# Side-chain substitutions in a minibinder against a Halomonas Fis family regulator

The site on this Fis family transcriptional regulator from Halomonas posed a mixed chemical problem. A β-strand offered backbone groups for hydrogen bonding, while the helices nearby interspersed charged side chains with threonines, leucines and a tryptophan. A binder had to cover the nonpolar patches without leaving the polar groups among them buried and unpaired.

Target sequence: MIAKKERGKMERRLTASLTHACEQAKPVLPGFSWLTHEADYQRFPESLVVTWVFDTHPNLANALKGDARQYIEDLTAEALAEAGLDVGDISRHLDFDSEEACQREHGGDWQRRLRTKPTRH

Starting minibinder, 89 residues: MLRLTKEEFFEILEKLANKEITPKEVYEKYKDEATALEAYDEDSDEDDISFRVLYLREDGTIPASLHFKGGRGVIFPDGAERLLEYLNR

The two are predicted to dock like this:
């Protein structure tokens, strides 16, 4: 749980650090497009998930393994640490998605697609 | 960070999306005042948008973000056009 007064400061720090991570990753990760994050502040930071969105399934699939996967994990953990969050297992705080899947399943409507995602723990 | 009204922020977003101005032009206009432009809704409830940001970069990019008071955010490293598209859906 995070106090209401502290939410604003944390959100701004997290926004800044995740934006920096996006900028670092964009020229390096083929097909990386944007990211989103979500949390239940009653179960914070355990519920925090950062979703990395790629353009196509092949580019997403390549990002899930090897050096690309480790890079995403490291960047995400660093961004959370810069925001004052030390999470244990970063893999529990990551998710992946694609524009291609959103187009197929929701006609490109990300607001609808994100509403159907379950909050983790 | 330079705080704008919601209307001023949307005007900048629309001009960027319509290519009436460039990210570099926005950077040059505001670089002596701030590293980012922000707008938020002062009287909105917790489930509404908390704040919107345009980050000013010398390199001709303009990362954009939107945060909801309920704990969700979106971050577009390639600019305001994607944020405007997201808001219009």
């Amino acid at each position: 749980m995070i106090a209401k007064k502290e939410r604003g400061k944390m959100e701004r720090r997290l926004t800044a650090s995740l934006t920096h991570a996006c900028e670092q990753a964009k020229p390096v990760l083929p097909g990386f497009s944007w990211l989103t994050h979500e949390a239940d502040y009653q179960r914070f930071p355990e519920s925090l998930v950062v979703t990395w969105v790629f353009d196509t399934h092949p580019n997403l699939a390549n990002a899930l393994k090897g050096d690309a996967r480790q890079y995403i994990e490291d960047l995400t953990a660093e961004a959370l640490a810069e925001a004052g969050l030390d999470v244990g297992d970063i893999s529990r705080h990551l998710d992946f998605d694609s524009e291609e899947a959103c187009q197929r399943e929701h006609g490109g409507d990300w607001q609808r697609r994100l509403r159907t995602k379950p909050t983790r723990h | 960070m330079l705080r704008l009204t919601k209307e001023e922020f949307f005007e900048i977003l629309e001009k960027l999306a319509n290519k009436e101005i460039t990210p570099k032009e926005v950077y040059e206009k505001y670089k002596d005042e701030a590293t980012a432009l922000e707008a938020y809704d002062e009287d909105s409830d917790e489930d509404d948008i908390s704040f919107r940001v345009l980050y000013l970069r010398e390199d001709g990019t303009i990362p954009a973000s939107l945060h909801f008071k309920g704990g969700r955010g979106v971050i577009f490293p390639d600019g305001a056009e994607r944020l405007l598209e997201y808001l219009n859906r």

Nothing was assayed: all structures and effects on binding were predicted by a model.

In the starting design, the binder's fourth strand paired with the target's strand, with binder Gly71, Gly73 and Ile75 making backbone hydrogen bonds to target Ala39, His37 and Leu35, respectively. The binder's second and third strands lay against the target helix carrying Glu11, Arg12, Thr15, Thr19 and Glu23, and its third helix reached target Glu99, Trp110 and Gln111. Each design below was made from, and compared with, the best one so far, called the baseline.

## Lysine in place of Arg72

This variant was predicted to keep roughly the affinity of the starting design. On the binder's fourth strand, Arg72 had formed a salt bridge with target Glu38 and rested against target Leu114, hydrogen bonding to its backbone. Lysine retained only the packing against Glu38. A flexible, positively charged side chain may have been sufficient here even without arginine's specific bonds. The baseline kept Arg72.

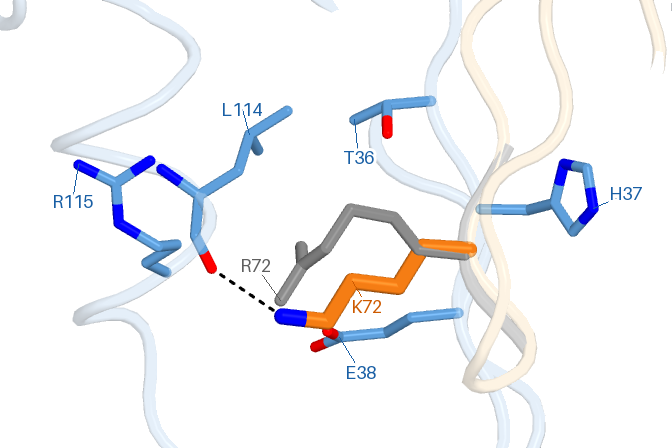
Lysine (orange) in place of binder Arg72 (gray), with target residues in blue, including Glu38 and Leu114. Each close-up shows one of several predicted models, with close polar atoms joined by dashes; the description keeps to bonds found in a majority of the models.

## Methionine in place of Phe51

All told, the methionine variant bound about as well as the baseline in the model. Phe51, on the binder's second strand, had spread across target Glu11, Arg12 and Thr15, whereas methionine reached only Arg12. New contacts from binder Glu46 and Asp47 to target Gly8 and Lys4 may have compensated, or the ring may have contributed little. Phe51 stayed.

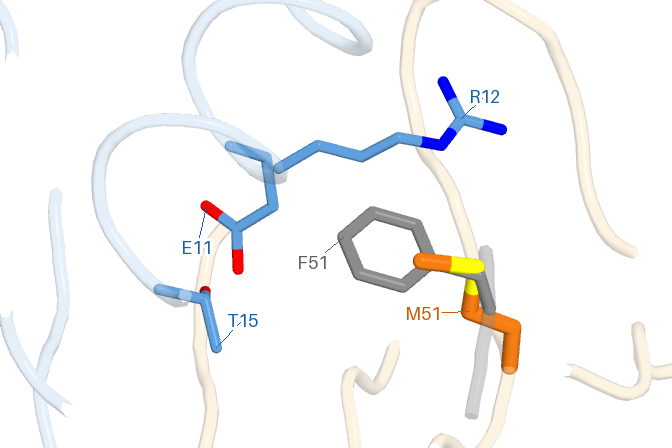
Methionine in place of binder Phe51, beside target Glu11, Arg12 and Thr15.

## Asparagine in place of Ser50

The predicted effect on binding was likely neutral. Binder Ser50, also on the second strand, had only grazed target Glu11, and asparagine found no lasting partner. Exchanging small polar residues at the margin of the interface apparently changed little, and the baseline stood.

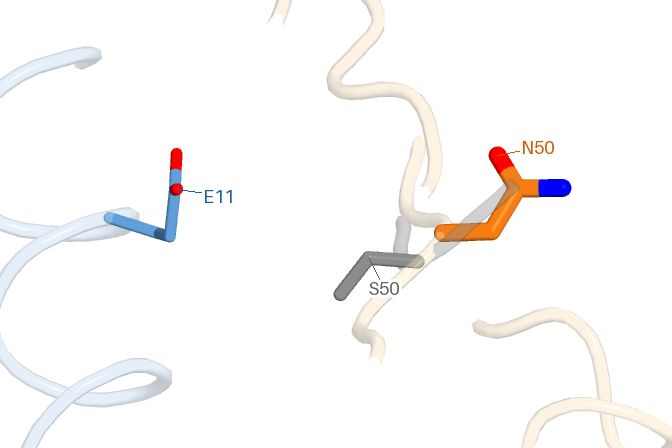
Asparagine in place of binder Ser50, near target Glu11.

## Glutamine in place of Arg89

Set against the baseline, this design was judged better in predicted binding. Arg89, the binder's last residue, had made only glancing contact with target Gly107, Gly108, Asp109 and Gln111. Glutamine hydrogen bonded to the backbone of target Gly108 and Trp110 and settled against Asp109 and Gln111. Elsewhere, binder Tyr55 gained contact with target Ala16.

A shorter, uncharged side chain seemed to fit this stretch better, although the comparison could not separate the value of the new bonds from that of removing arginine. Gln89 was carried forward.

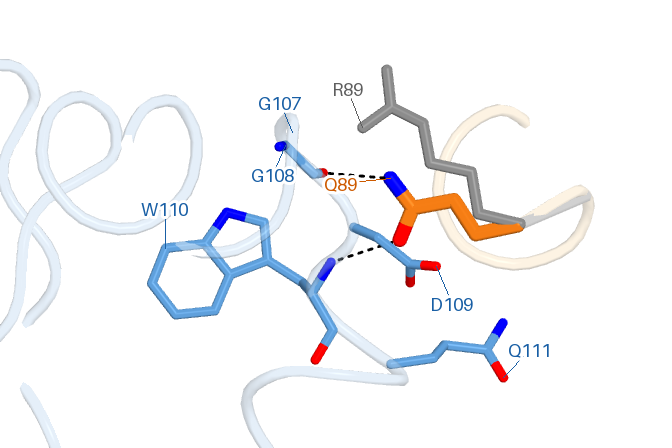
Glutamine in place of binder Arg89, with target residues Gly107 through Gln111.

## Serine in place of Tyr55

Bearing this substitution, the binder was predicted to hold the target less strongly. From the binder's second strand, Tyr55 had covered Ala16 and Thr19 on the target helix, while serine scarcely reached Thr19. The methyl groups of alanine and threonine make a small nonpolar surface suited to an aromatic ring, and uncovering it was the likely cost. Tyr55 was retained.

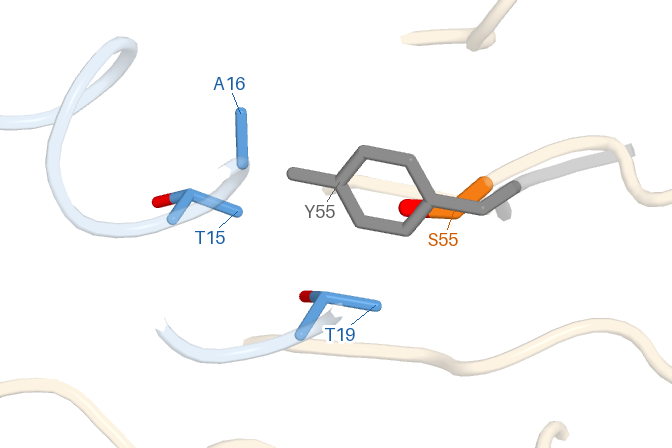
Serine in place of binder Tyr55, with target Thr15, Ala16 and Thr19.

## Phenylalanine in place of Arg72

The phenylalanine variant was expected to lose affinity. The ring still lay against target Glu38 and Leu114, but could form neither arginine's salt bridge nor its hydrogen bond to the backbone. Lysine had given up those same bonds without a predicted penalty, so the more plausible cause was the loss of positive charge, or the arrival of a rigid, nonpolar ring, beside a carboxylate. The substitution was not kept.

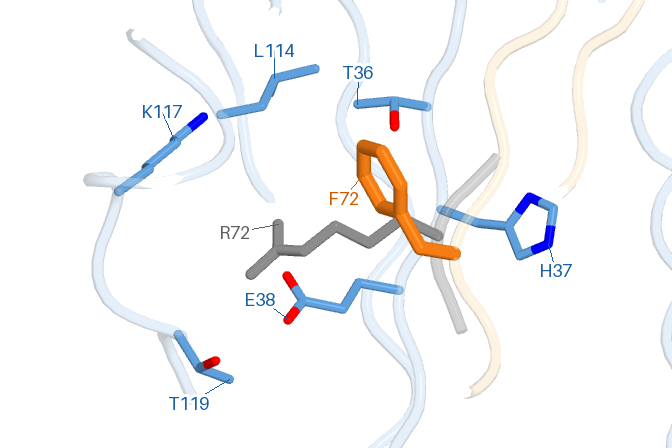
Phenylalanine in place of binder Arg72, with target residues including His37, Glu38 and Leu114.

## Asparagine in place of Phe51

On balance, modelled binding was about the same with asparagine. In this baseline Phe51 leaned on target Glu11 and Arg12. Asparagine made no persistent contact, while binder Ile49 came to rest against Glu11. Together with the methionine result, this suggested that position 51 was tolerant, however well placed its ring looked. The baseline did not change.

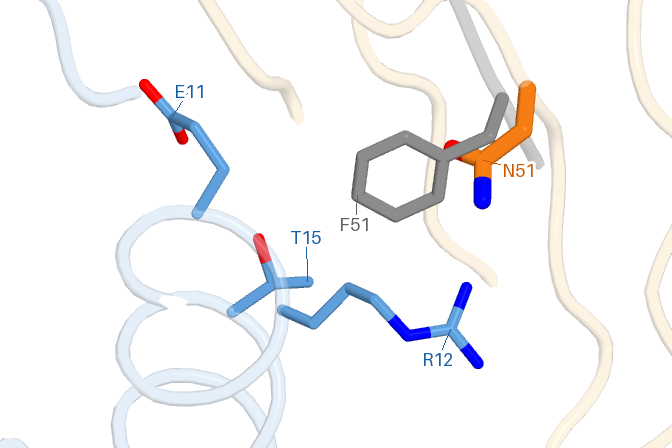
Asparagine in place of binder Phe51, beside target Glu11, Arg12 and Thr15.

## Serine in place of Pro63

The computed outlook for binding was likely positive. Pro63, on the binder's third strand, had sat against target Thr19 and Glu23. Serine gave up Thr19 but stayed against Glu23 and added a hydrogen bond to it. Binder Pro77 also gained contact with Glu23, while the losses included the salt bridge from binder Asp78 to target Lys26.

A hydroxyl is a good donor to a carboxylate, which may explain the gain. Relieving the strand of proline's backbone constraint could also have helped. Ser63 joined Gln89 in the baseline.

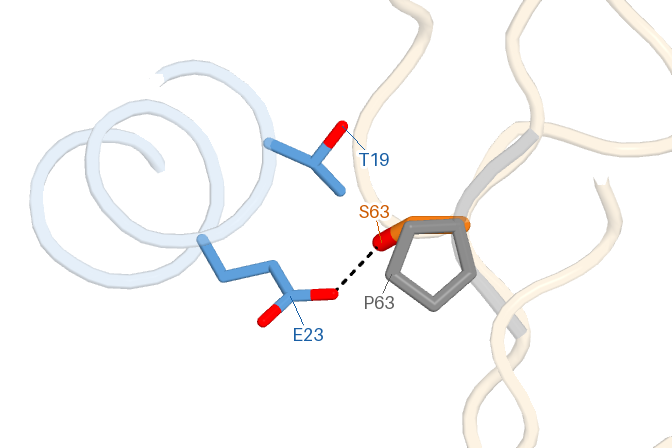
Serine in place of binder Pro63, with target Thr19 and Glu23.

## Valine in place of Leu66

Compared with the baseline, this design's predicted binding was judged equivalent. Neither leucine nor valine at this third-strand position engaged the target consistently. Valine generally suits β-strands, but that brought no evident advantage, and Leu66 remained.

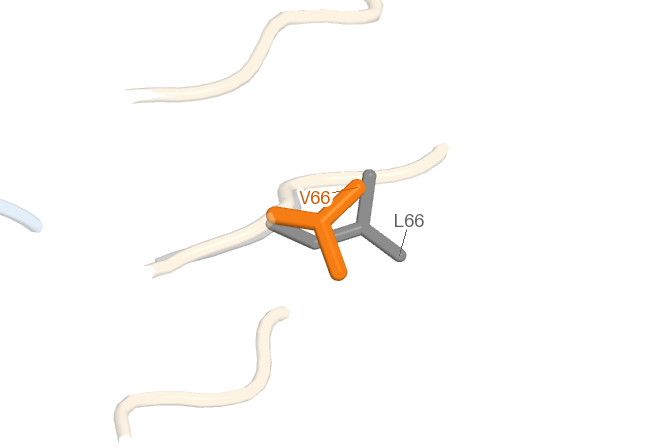
Valine in place of binder Leu66, with no target residue close enough to be drawn.

## Tryptophan in place of Met1

With tryptophan at its N-terminus, the binder bound less strongly in the model. Met1 had only brushed target Arg12, and the indole packed against it more fully. Meanwhile, binder Phe51 replaced Ile49 against target Glu11. These contacts did not explain the decline, and Met1 was kept.

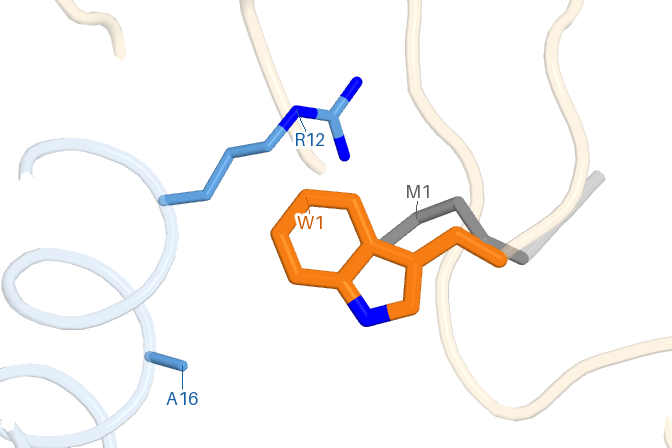
Tryptophan in place of binder Met1, near target Arg12 and Ala16.

## Arginine in place of Gln89

This return to the starting residue was predicted to lose affinity. Glutamine's hydrogen bonds to the backbone of target Gly108 and Trp110 gave way to an arginine bond to the backbone of target Gly107. The result agreed with the earlier comparison, now with Ser63 present: arginine appeared to suit this spot less well even when it found a partner. Gln89 stayed.

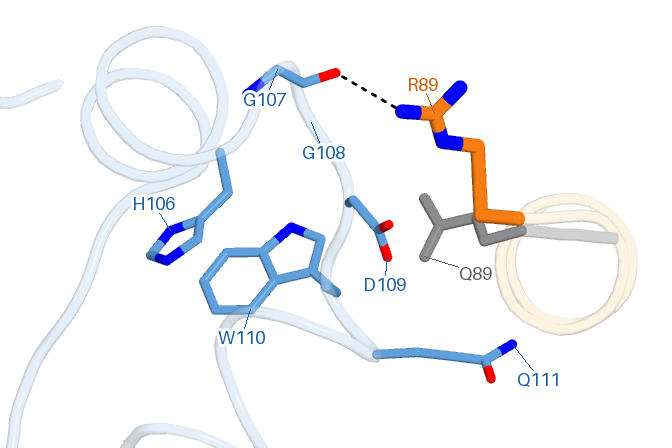
Arginine in place of binder Gln89, with target residues His106 through Gln111.

## Asparagine in place of Gly73

Overall, the asparagine variant was computed to bind more weakly. This fourth-strand position kept its backbone hydrogen bonds to target Thr36 and His37, and the new side chain added packing against His37. Farther away, binder Asp47 and Ile49 lost contacts near the target's N-terminus, while binder Lys69 and Ile75 gained others. A side chain within the paired strand may have shifted how the binder sat, though the local contacts showed no defect. Gly73 was retained.

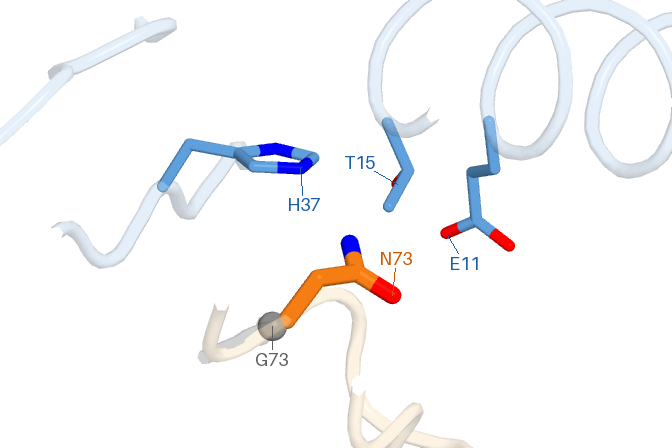
Asparagine in place of binder Gly73, with target Glu11, Thr15 and His37.

## Alanine in place of Ser65

The prediction for binding was likely favorable. Ser65, on the binder's third strand, had lightly touched target Thr15, and alanine lightly touched both Thr15 and Thr19. Around it, binder Ser50 gained a hydrogen bond to target Glu11, and binder Phe51 settled onto Glu11 and Thr15. Binder Tyr40, Asp47 and Ile49 lost contacts.

A methyl group may have suited the space beside the threonines better than a hydroxyl with no partner on the target, but the direct contacts were too faint to establish that. Ala65 was carried forward with Ser63 and Gln89.

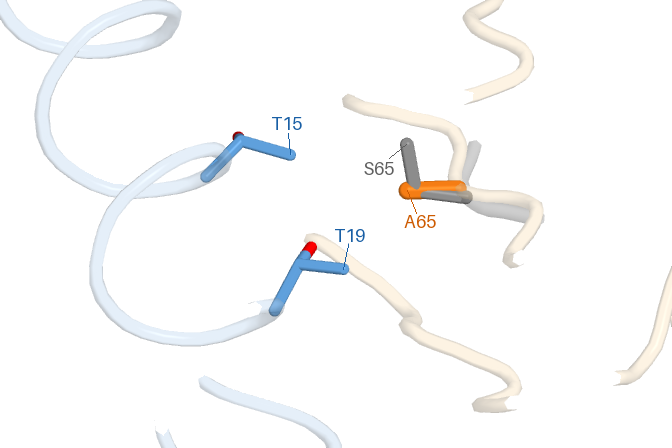
Alanine in place of binder Ser65, near target Thr15 and Thr19.

## Tyrosine in place of Arg72

Weighed against the baseline, this design was judged worse in predicted binding. Tyrosine stayed against target Glu38 but lost the salt bridge, along with the packing and hydrogen bond to target Leu114. A new salt bridge from binder Asp47 to target Lys4 did not rescue the design. As with phenylalanine, an uncharged ring seemed a poor replacement for a flexible cation, even with a hydroxyl attached. Arg72 remained.

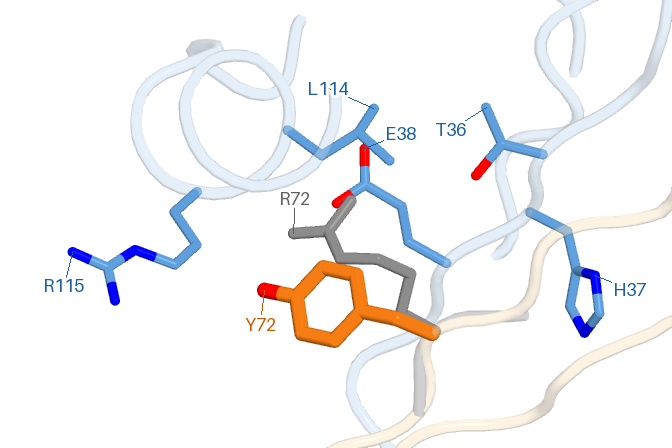
Tyrosine in place of binder Arg72, with target residues including Glu38, Leu114 and Arg115.

## Methionine in place of Gln89

Carrying methionine here, the binder had essentially unchanged predicted strength. Methionine preserved the contact with target Asp109 but lacked glutamine's hydrogen bonds to the backbone of Gly108 and Trp110. Those bonds therefore seemed dispensable, and glutamine's advantage over arginine more likely came from what it shared with methionine: moderate length and no charge. The baseline kept Gln89.

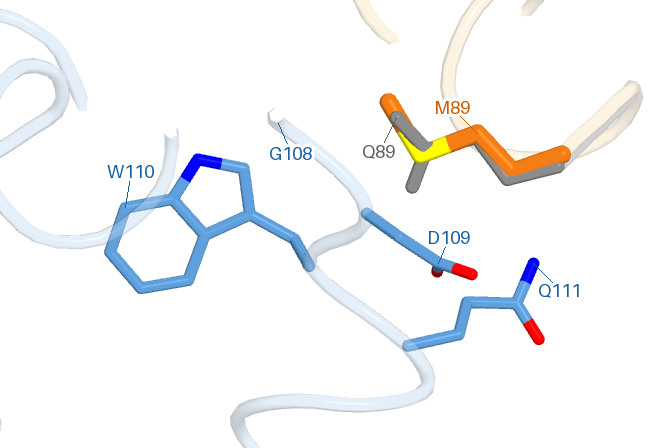
Methionine in place of binder Gln89, with target Gly108, Asp109, Trp110 and Gln111.

## Lysine in place of Arg57

The lysine variant was expected to match the baseline's affinity. From the binder's second strand, either residue lay against target Glu23 and formed a salt bridge with it, so the two cations appeared interchangeable. Binder Pro77 lost its contact with Glu23 at no evident cost. Arg57 stayed.

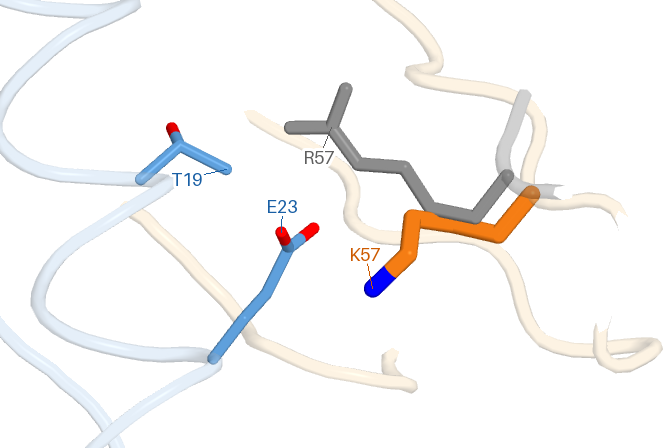
Lysine in place of binder Arg57, beside target Thr19 and Glu23.

## Ser63, Ala65 and Gln89 together

The best design combined serine in place of Pro63, alanine in place of Ser65 and glutamine in place of Arg89. Its predicted binding was far better than that of the start, and its interface was modelled with confidence.

Final sequence: MLRLTKEEFFEILEKLANKEITPKEVYEKYKDEATALEAYDEDSDEDDISFRVLYLREDGTISAALHFKGGRGVIFPDGAERLLEYLNQ

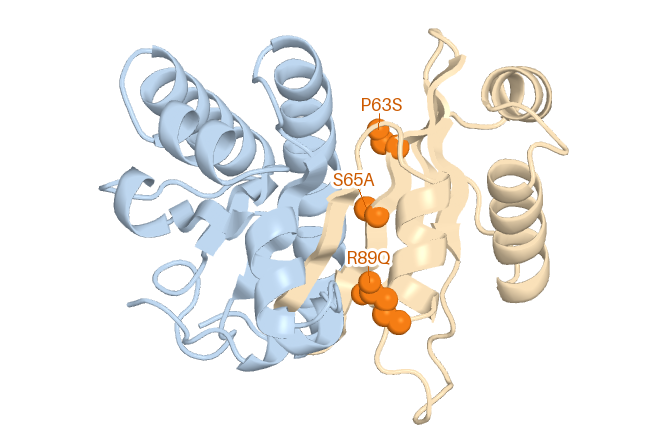
The whole final complex, with the target pale blue, the binder pale orange and the substituted side chains Ser63, Ala65 and Gln89 as orange spheres.

## What the predictions favored

The modelled interface was built on the binder's fourth strand pairing with target Leu35 through Ala39. Binder Val74, Phe76 and Pro77 gathered around target Trp34, and binder Ile75 lay against target Thr15, Leu18, Thr19 and Cys22. Binder Arg82 paired with target Glu99, and binder Tyr86 met target Trp110 and Gln111. These side chains were never varied, so their importance was inferred from structure alone.

Along the paired strand, the predictions favored arginine or lysine at binder position 72, beside target Glu38, and glycine over asparagine at 73. Facing the target helix, they favored tyrosine's large ring at 55, serine at 63 within reach of target Glu23, and alanine at 65. Either cation served at 57. At the binder's C-terminus, they preferred an uncharged side chain of moderate length, whether glutamine or methionine.

Binder positions 50, 51 and 66 tolerated the substitutions tried. The predictions argued against aromatic rings at 72, serine at 55, asparagine at 73, arginine at 89 and tryptophan at 1.